Side-chain substitutions in a minibinder against a Roadblock/LAMTOR2 domain-containing protein

The target was a Roadblock/LAMTOR2 domain-containing protein from unclassified Euryarchaeota.

Target sequence: MAEYLAIEEILDEIRSVPSVYEATVVSRSGMHIAGDAPRGVHLETFVAMSAILLGAAETATAELKDKLLHVSIDLTRSKMVLVSAGSRALLVVTASNEIGTQELAEKTKVFAAKIAEKI

Starting binder sequence: MSRRERERRERRDAREAFRLVDRGEALVDELVRLLREKGLDGAVPLFEHVGRMVEELREEVREYPPLSAQAVKALRVINAFLEDQLEQYRRQ

All structures and binding effects described here were computed, and experiments would be required to confirm them.

The first design changed Leu57 to Phe in the binder's second helix, where the leucine lay against Ser29 and Met31 of a target loop. Predicted binding was greatly reduced, and the starting sequence remained the working design. The phenylalanine touched the same loop residues, while binder Pro45 lost contact with target Thr59. A rigid aromatic ring may have been too bulky to sit comfortably against this loop.

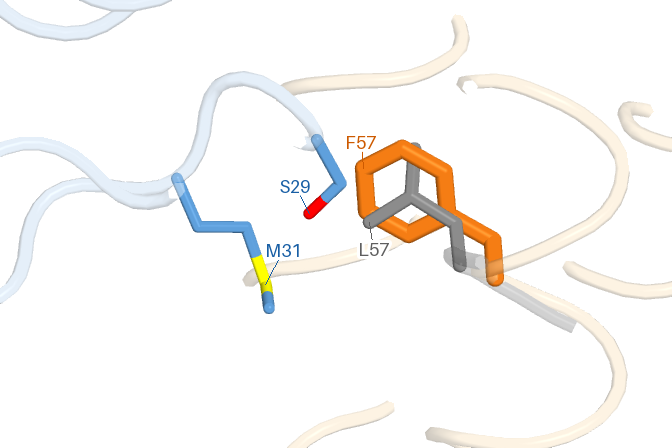
Binder Leu57 to Phe beside target Ser29 and Met31, with the old side chain in gray, the new one in orange and target residues in blue. Each close-up shows one of several predicted models, with close polar atoms joined by dashes; the text counts only contacts that most of the models share.

The second design combined Met53 to Phe with Leu67 to Asn. Binder Met53, in the second helix, touched target Ser29, Ala51 and Ile52, whereas Leu67, in the third, only grazed target Met31. The pair was predicted to be very harmful and was discarded. The binder could not be placed reliably, so no new contacts could be assigned. Crowding by the ring and loss of a nonpolar side chain near Met31 were both plausible, but could not be told apart.

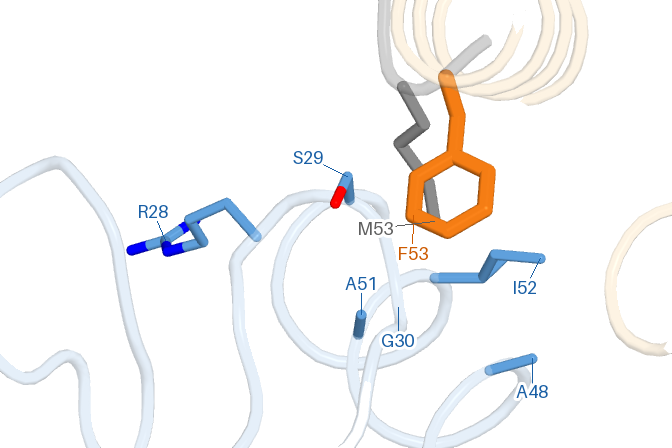
Binder Met53 to Phe, with nearby target residues including Ser29, Ala51 and Ile52.

Next came Phe81 to Glu in the binder's third helix, replacing a ring that rested on target Met49 and Ile52. This reduced predicted binding and was not kept. The glutamate made only marginal contact with target Met49 and none with Ile52, and binder Pro45 again left target Thr59. A charged carboxylate, which is costly to remove from water, was probably a poor cover for this hydrophobic patch.

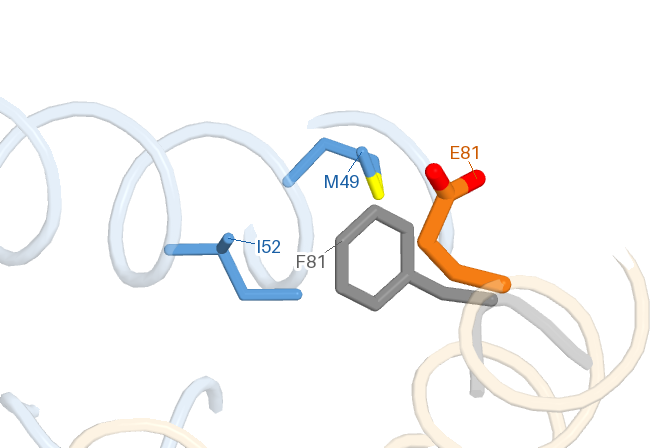
Binder Phe81 to Glu beside target Met49 and Ile52.

The fourth design changed Met53 to Ile alone, at the binder position that spanned target Ser29, Ala51 and Ile52. The substitution was predicted to be harmful, so methionine stayed. Isoleucine touched Ser29 and Ile52 but not Ala51, and the contact of binder Pro45 with target Thr59 was lost. The shorter, branched side chain presumably fitted less well between the target's loop and helix than flexible methionine did.

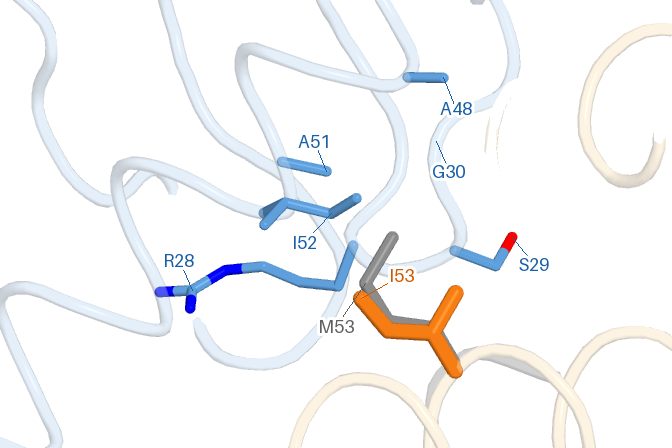
Binder Met53 to Ile, with nearby target residues including Ser29, Ala51 and Ile52.

In the fifth design, Leu57 to Asn replaced the binder leucine that lay against target Ser29 and Met31. Predicted binding improved, and this became the working design. The asparagine formed a hydrogen bond to the backbone of Ser29, and binder Leu67 and Ala74 settled against Met31. Loops often expose backbone groups that need a partner, and a compact amide could supply one where leucine and phenylalanine could not. Binder Pro45 lost target Thr59 here too, suggesting that this loss alone did not explain the earlier declines.

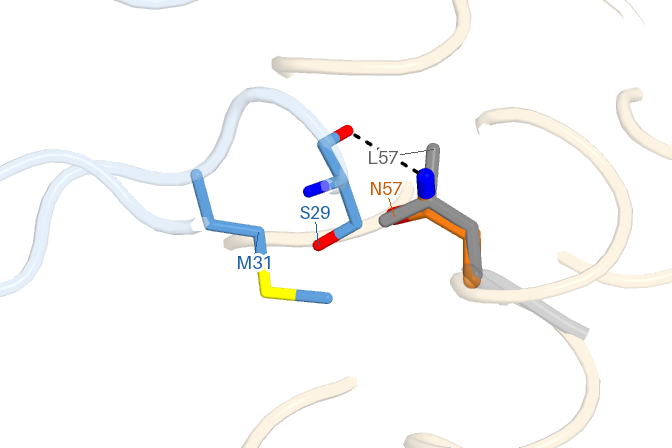
Binder Leu57 to Asn beside target Ser29 and Met31.

The sixth design paired Glu56 to Gln with Val77 to Ile. Binder Glu56, in the second helix, skimmed target Arg28 and Ser29, while Val77, in the third, sat against target Glu44, Thr45, Ala48 and Met49. Predicted binding was essentially unchanged, and neither substitution was retained. Gln56 rested on Ser29, Ile77 kept the valine's partners except target Met49, and binder Gln70 gained a hydrogen bond to the backbone of target His32. However, binder Met53 lost Ser29, and Leu67 and Ala74 lost Met31. Gains and losses may have cancelled.

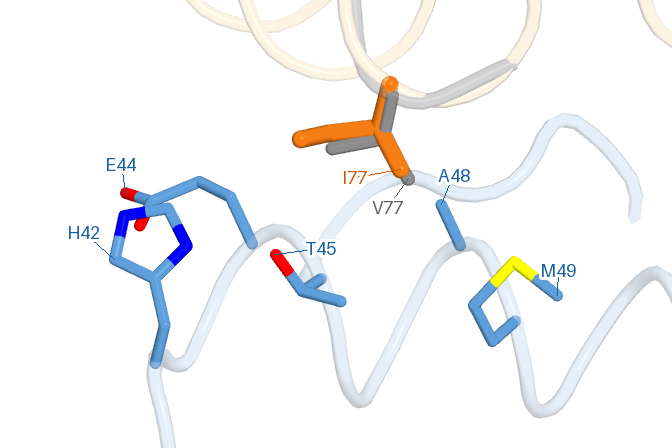
Binder Val77 to Ile, with nearby target residues including Glu44, Thr45, Ala48 and Met49.

Glu60 to Gln and Ala74 to Gly were then made together. Binder Glu60, in the second helix, hydrogen-bonded to target Ser29 and touched Met31, which Ala74 also contacted from the third helix. Predicted binding fell sharply, and the working design was left as it was. Gln60 preserved the glutamate's contacts, but Gly74 had no persistent partner. Binder Leu67 and Gln70 lost Met31 and Val77 lost target Met49, although Val50 gained target Ile52. Removing the alanine's methyl group could have loosened both the packing and the helix, but the lost charge at position 60 might also have mattered.

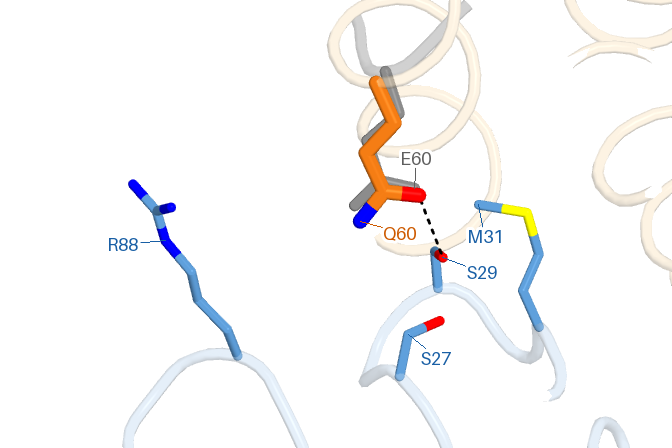
Binder Glu60 to Gln, with target Ser27, Ser29, Met31 and Arg88.

The eighth design changed Leu46 to Val in the binder's second helix, where the leucine touched target Ala56. This was predicted to be harmless but brought no advantage, and leucine was kept. Valine contacted both Ala56 and Thr59 of the target, while binder Leu67 slipped off target Met31. A smaller aliphatic side chain seemed sufficient for this part of the target helix.

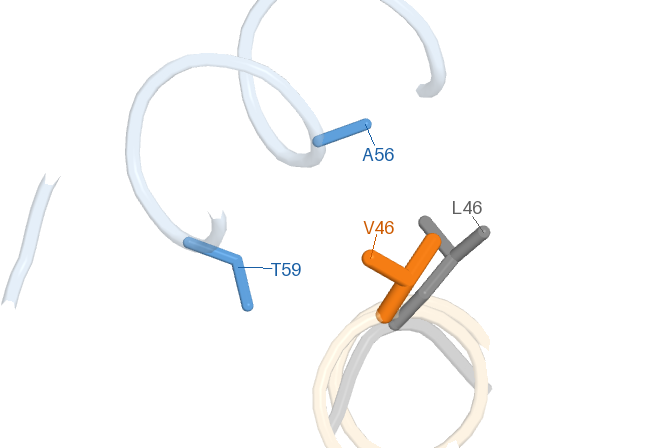
Binder Leu46 to Val beside target Ala56 and Thr59.

The ninth design changed Leu46 to Phe, again replacing the binder residue that lay on target Ala56. Predicted binding was reduced, and the substitution was dropped. The ring kept Ala56 and also reached target Ile52, so lost contacts did not account for the result. Given the tolerance for valine, the site perhaps suited modest aliphatic groups better than a large, flat ring.

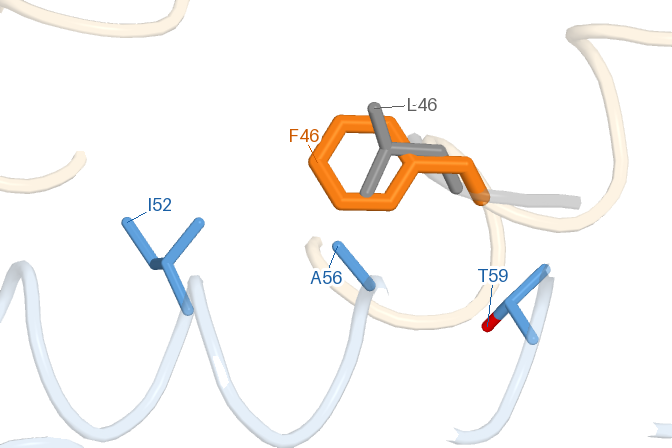
Binder Leu46 to Phe, with target Ile52, Ala56 and Thr59.

The tenth design, Glu60 to Ser, altered the binder residue that hydrogen-bonded to target Ser29 and lay against Met31. It was predicted to be harmful and was not carried forward. Ser60 lacked the hydrogen bond and only brushed Met31, and binder Leu67 also lost Met31. Although polar, serine was probably too short to reach the loop as glutamate had.

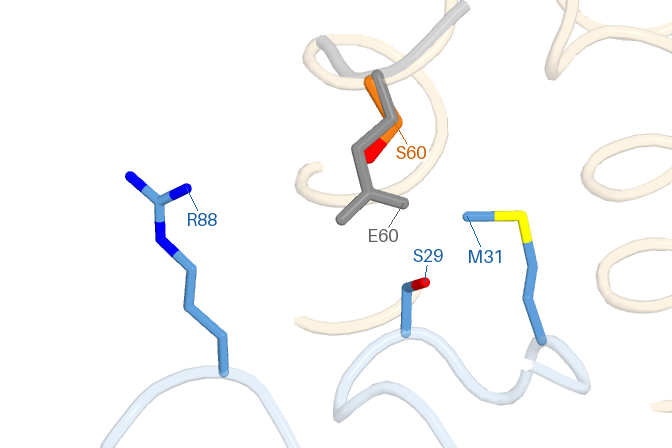
Binder Glu60 to Ser, with target Ser29, Met31 and Arg88.

Ala71 to Glu followed, in the binder's third helix, where the alanine made only faint contact with target Met31. A large reduction in binding was predicted, so alanine remained. The glutamate itself lay against Met31, but binder Glu60, Leu67 and Ala74 all lost that residue. A longer, charged side chain appeared to intrude on the space around the methionine and displace its other partners.

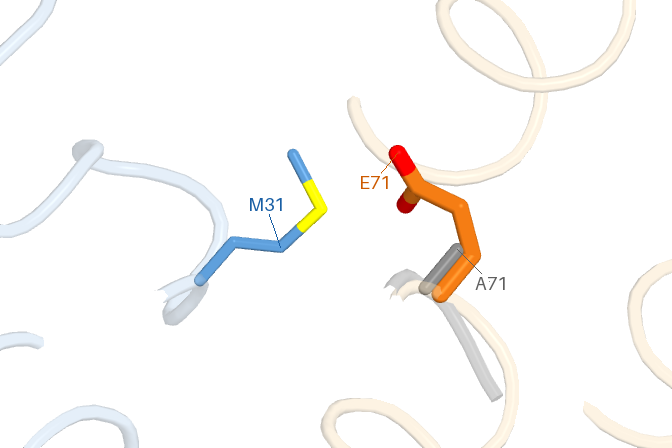
Binder Ala71 to Glu beside target Met31.

The twelfth design changed Leu67 to Met, at a binder position that rested against target Met31. Predicted binding declined, and the working design kept its leucine. Met67 still touched Met31, and binder Glu56 gained a hydrogen bond to the backbone of target Ser29. These contacts did not explain the decline, although the more flexible methionine may have been costlier to hold in place.

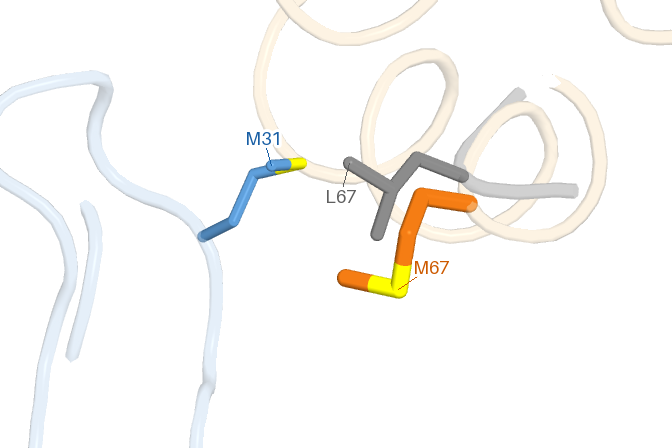
Binder Leu67 to Met beside target Met31.

The thirteenth design combined His49 to Met with Gln70 to Gly. Binder His49, in the second helix, lay over target Gly55, and Gln70, in the third, touched target Met31. Together they were predicted to be helpful, and both entered the working design. The new binder Met49 covered target Ile52 as well as Gly55. Gly70 hardly reached Met31, but neighboring Ala71 now rested on it, while binder Met53 lost target Ser29. Methionine may have suited the nonpolar helix surface better than histidine, and glycine may have let the loop approach more closely. Neither substitution was tested alone, so neither could be given the credit.

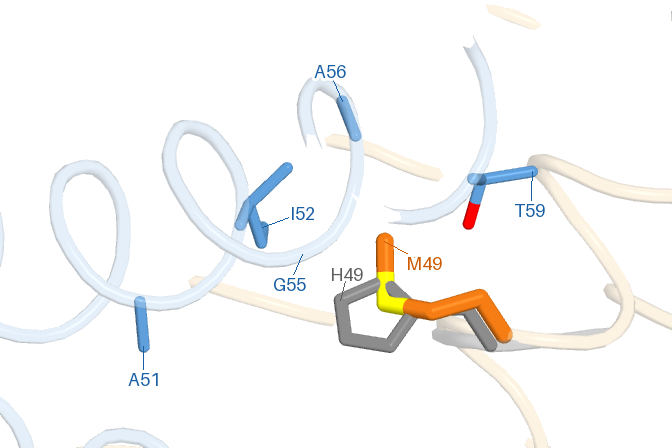
Binder His49 to Met, with nearby target residues including Ile52 and Gly55.

Glu10 to Asp and Glu37 to Ala were next introduced in the binder's first helix, where neither glutamate had a lasting contact with the target. The pair left predicted binding about the same and was not adopted. The new residues also stayed clear of the target, as expected for positions outside the interface.

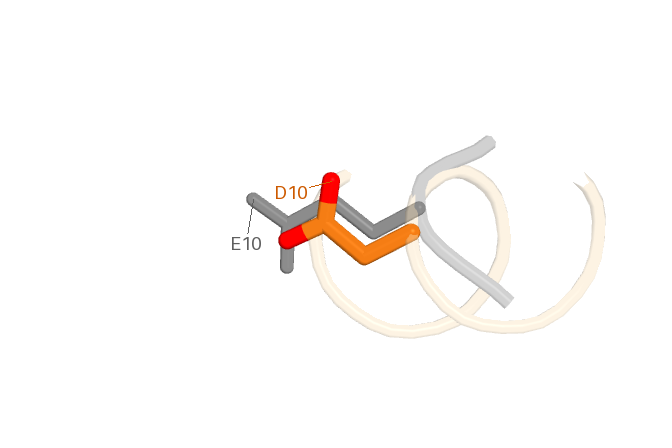
Binder Glu10 to Asp, with no target residue near enough to be shown.

The fifteenth design changed Glu56 to Asp, at the binder position that skimmed target Arg28 and Ser29. The predicted effect was neutral, and glutamate was retained. Aspartate made only a glancing contact with Ser29. Together with the earlier design containing glutamine here, this suggested that the position contributed little.

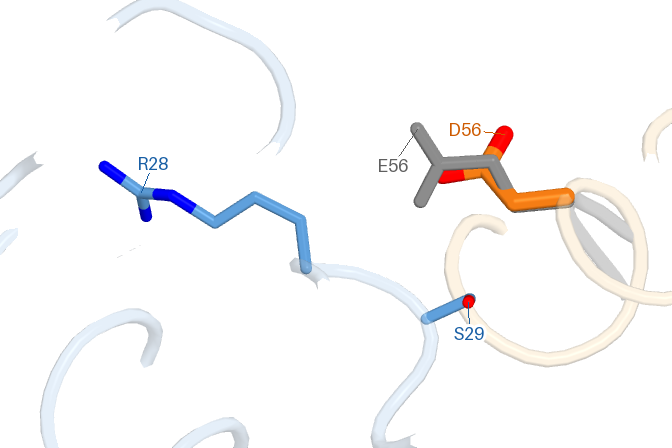
Binder Glu56 to Asp beside target Arg28 and Ser29.

The sixteenth design paired Val44 to Ile with Leu46 to Phe in the binder's second helix. Val44 had no regular target partner, and Leu46 touched target Ala56. Predicted binding was reduced, and both substitutions were rejected. Ile44 remained out of contact, while Phe46 again touched target Ile52 and Ala56. Because phenylalanine alone had been unfavorable in the ninth design, it was the likelier cause.

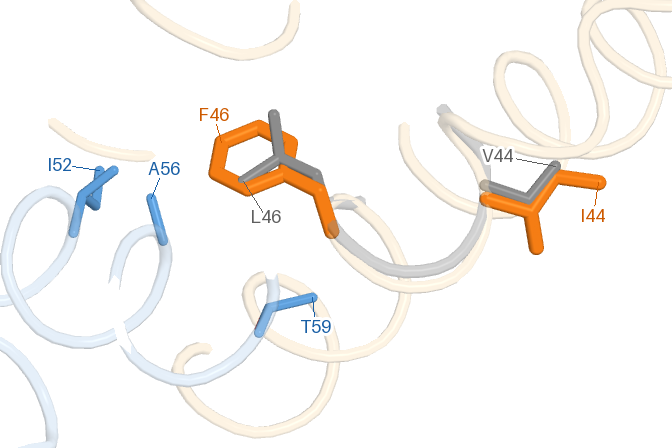
Binder Leu46 to Phe, from the design also carrying Val44 to Ile, with target Ile52, Ala56 and Thr59.

The best design overall was the thirteenth, which carried His49 to Met, Leu57 to Asn and Gln70 to Gly. Its predicted binding was greatly improved over that of the starting sequence, and its interface was modelled with confidence.

Final binder sequence: MSRRERERRERRDAREAFRLVDRGEALVDELVRLLREKGLDGAVPLFEMVGRMVEENREEVREYPPLSAGAVKALRVINAFLEDQLEQYRRQ

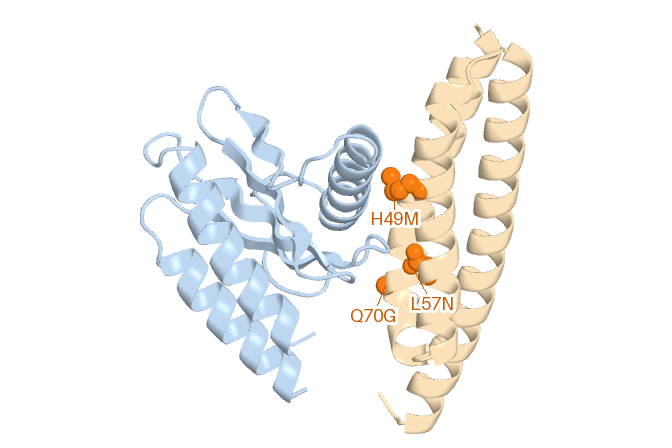
The final complex, with the target in pale blue, the binder in pale orange and the side chains that differ from the start as orange spheres.

Against the target's helical surface, the predictions favored mostly nonpolar side chains from the binder's second and third helices. Binder Leu46, or valine in its place, covered target Ala56, and binder Met49 and Met53 converged on target Ile52. Binder Phe81 covered target Met49 and Ile52, and Val77 sat against target Glu44, Thr45, Ala48 and Met49. Binder Lys73 formed a salt bridge with target Glu44, although its importance was never tested.

At the target loop, the predictions favored polar partners of suitable length for Ser29, with binder Asn57 bonding to its backbone and Glu60 supplying another hydrogen bond. Around target Met31 they favored small residues, namely binder Ala71 and Ala74, alongside Gly70, which was assessed only together with binder Met49. They disfavored aromatic rings at binder positions 46 and 57, glutamate at 71 or 81, isoleucine at 53, serine at 60 and methionine at 67. Phe53 with Asn67, and Gln60 with Gly74, were strongly disfavored as pairs. Added contacts did not by themselves improve predicted binding, and side-chain size and chemistry appeared to matter more.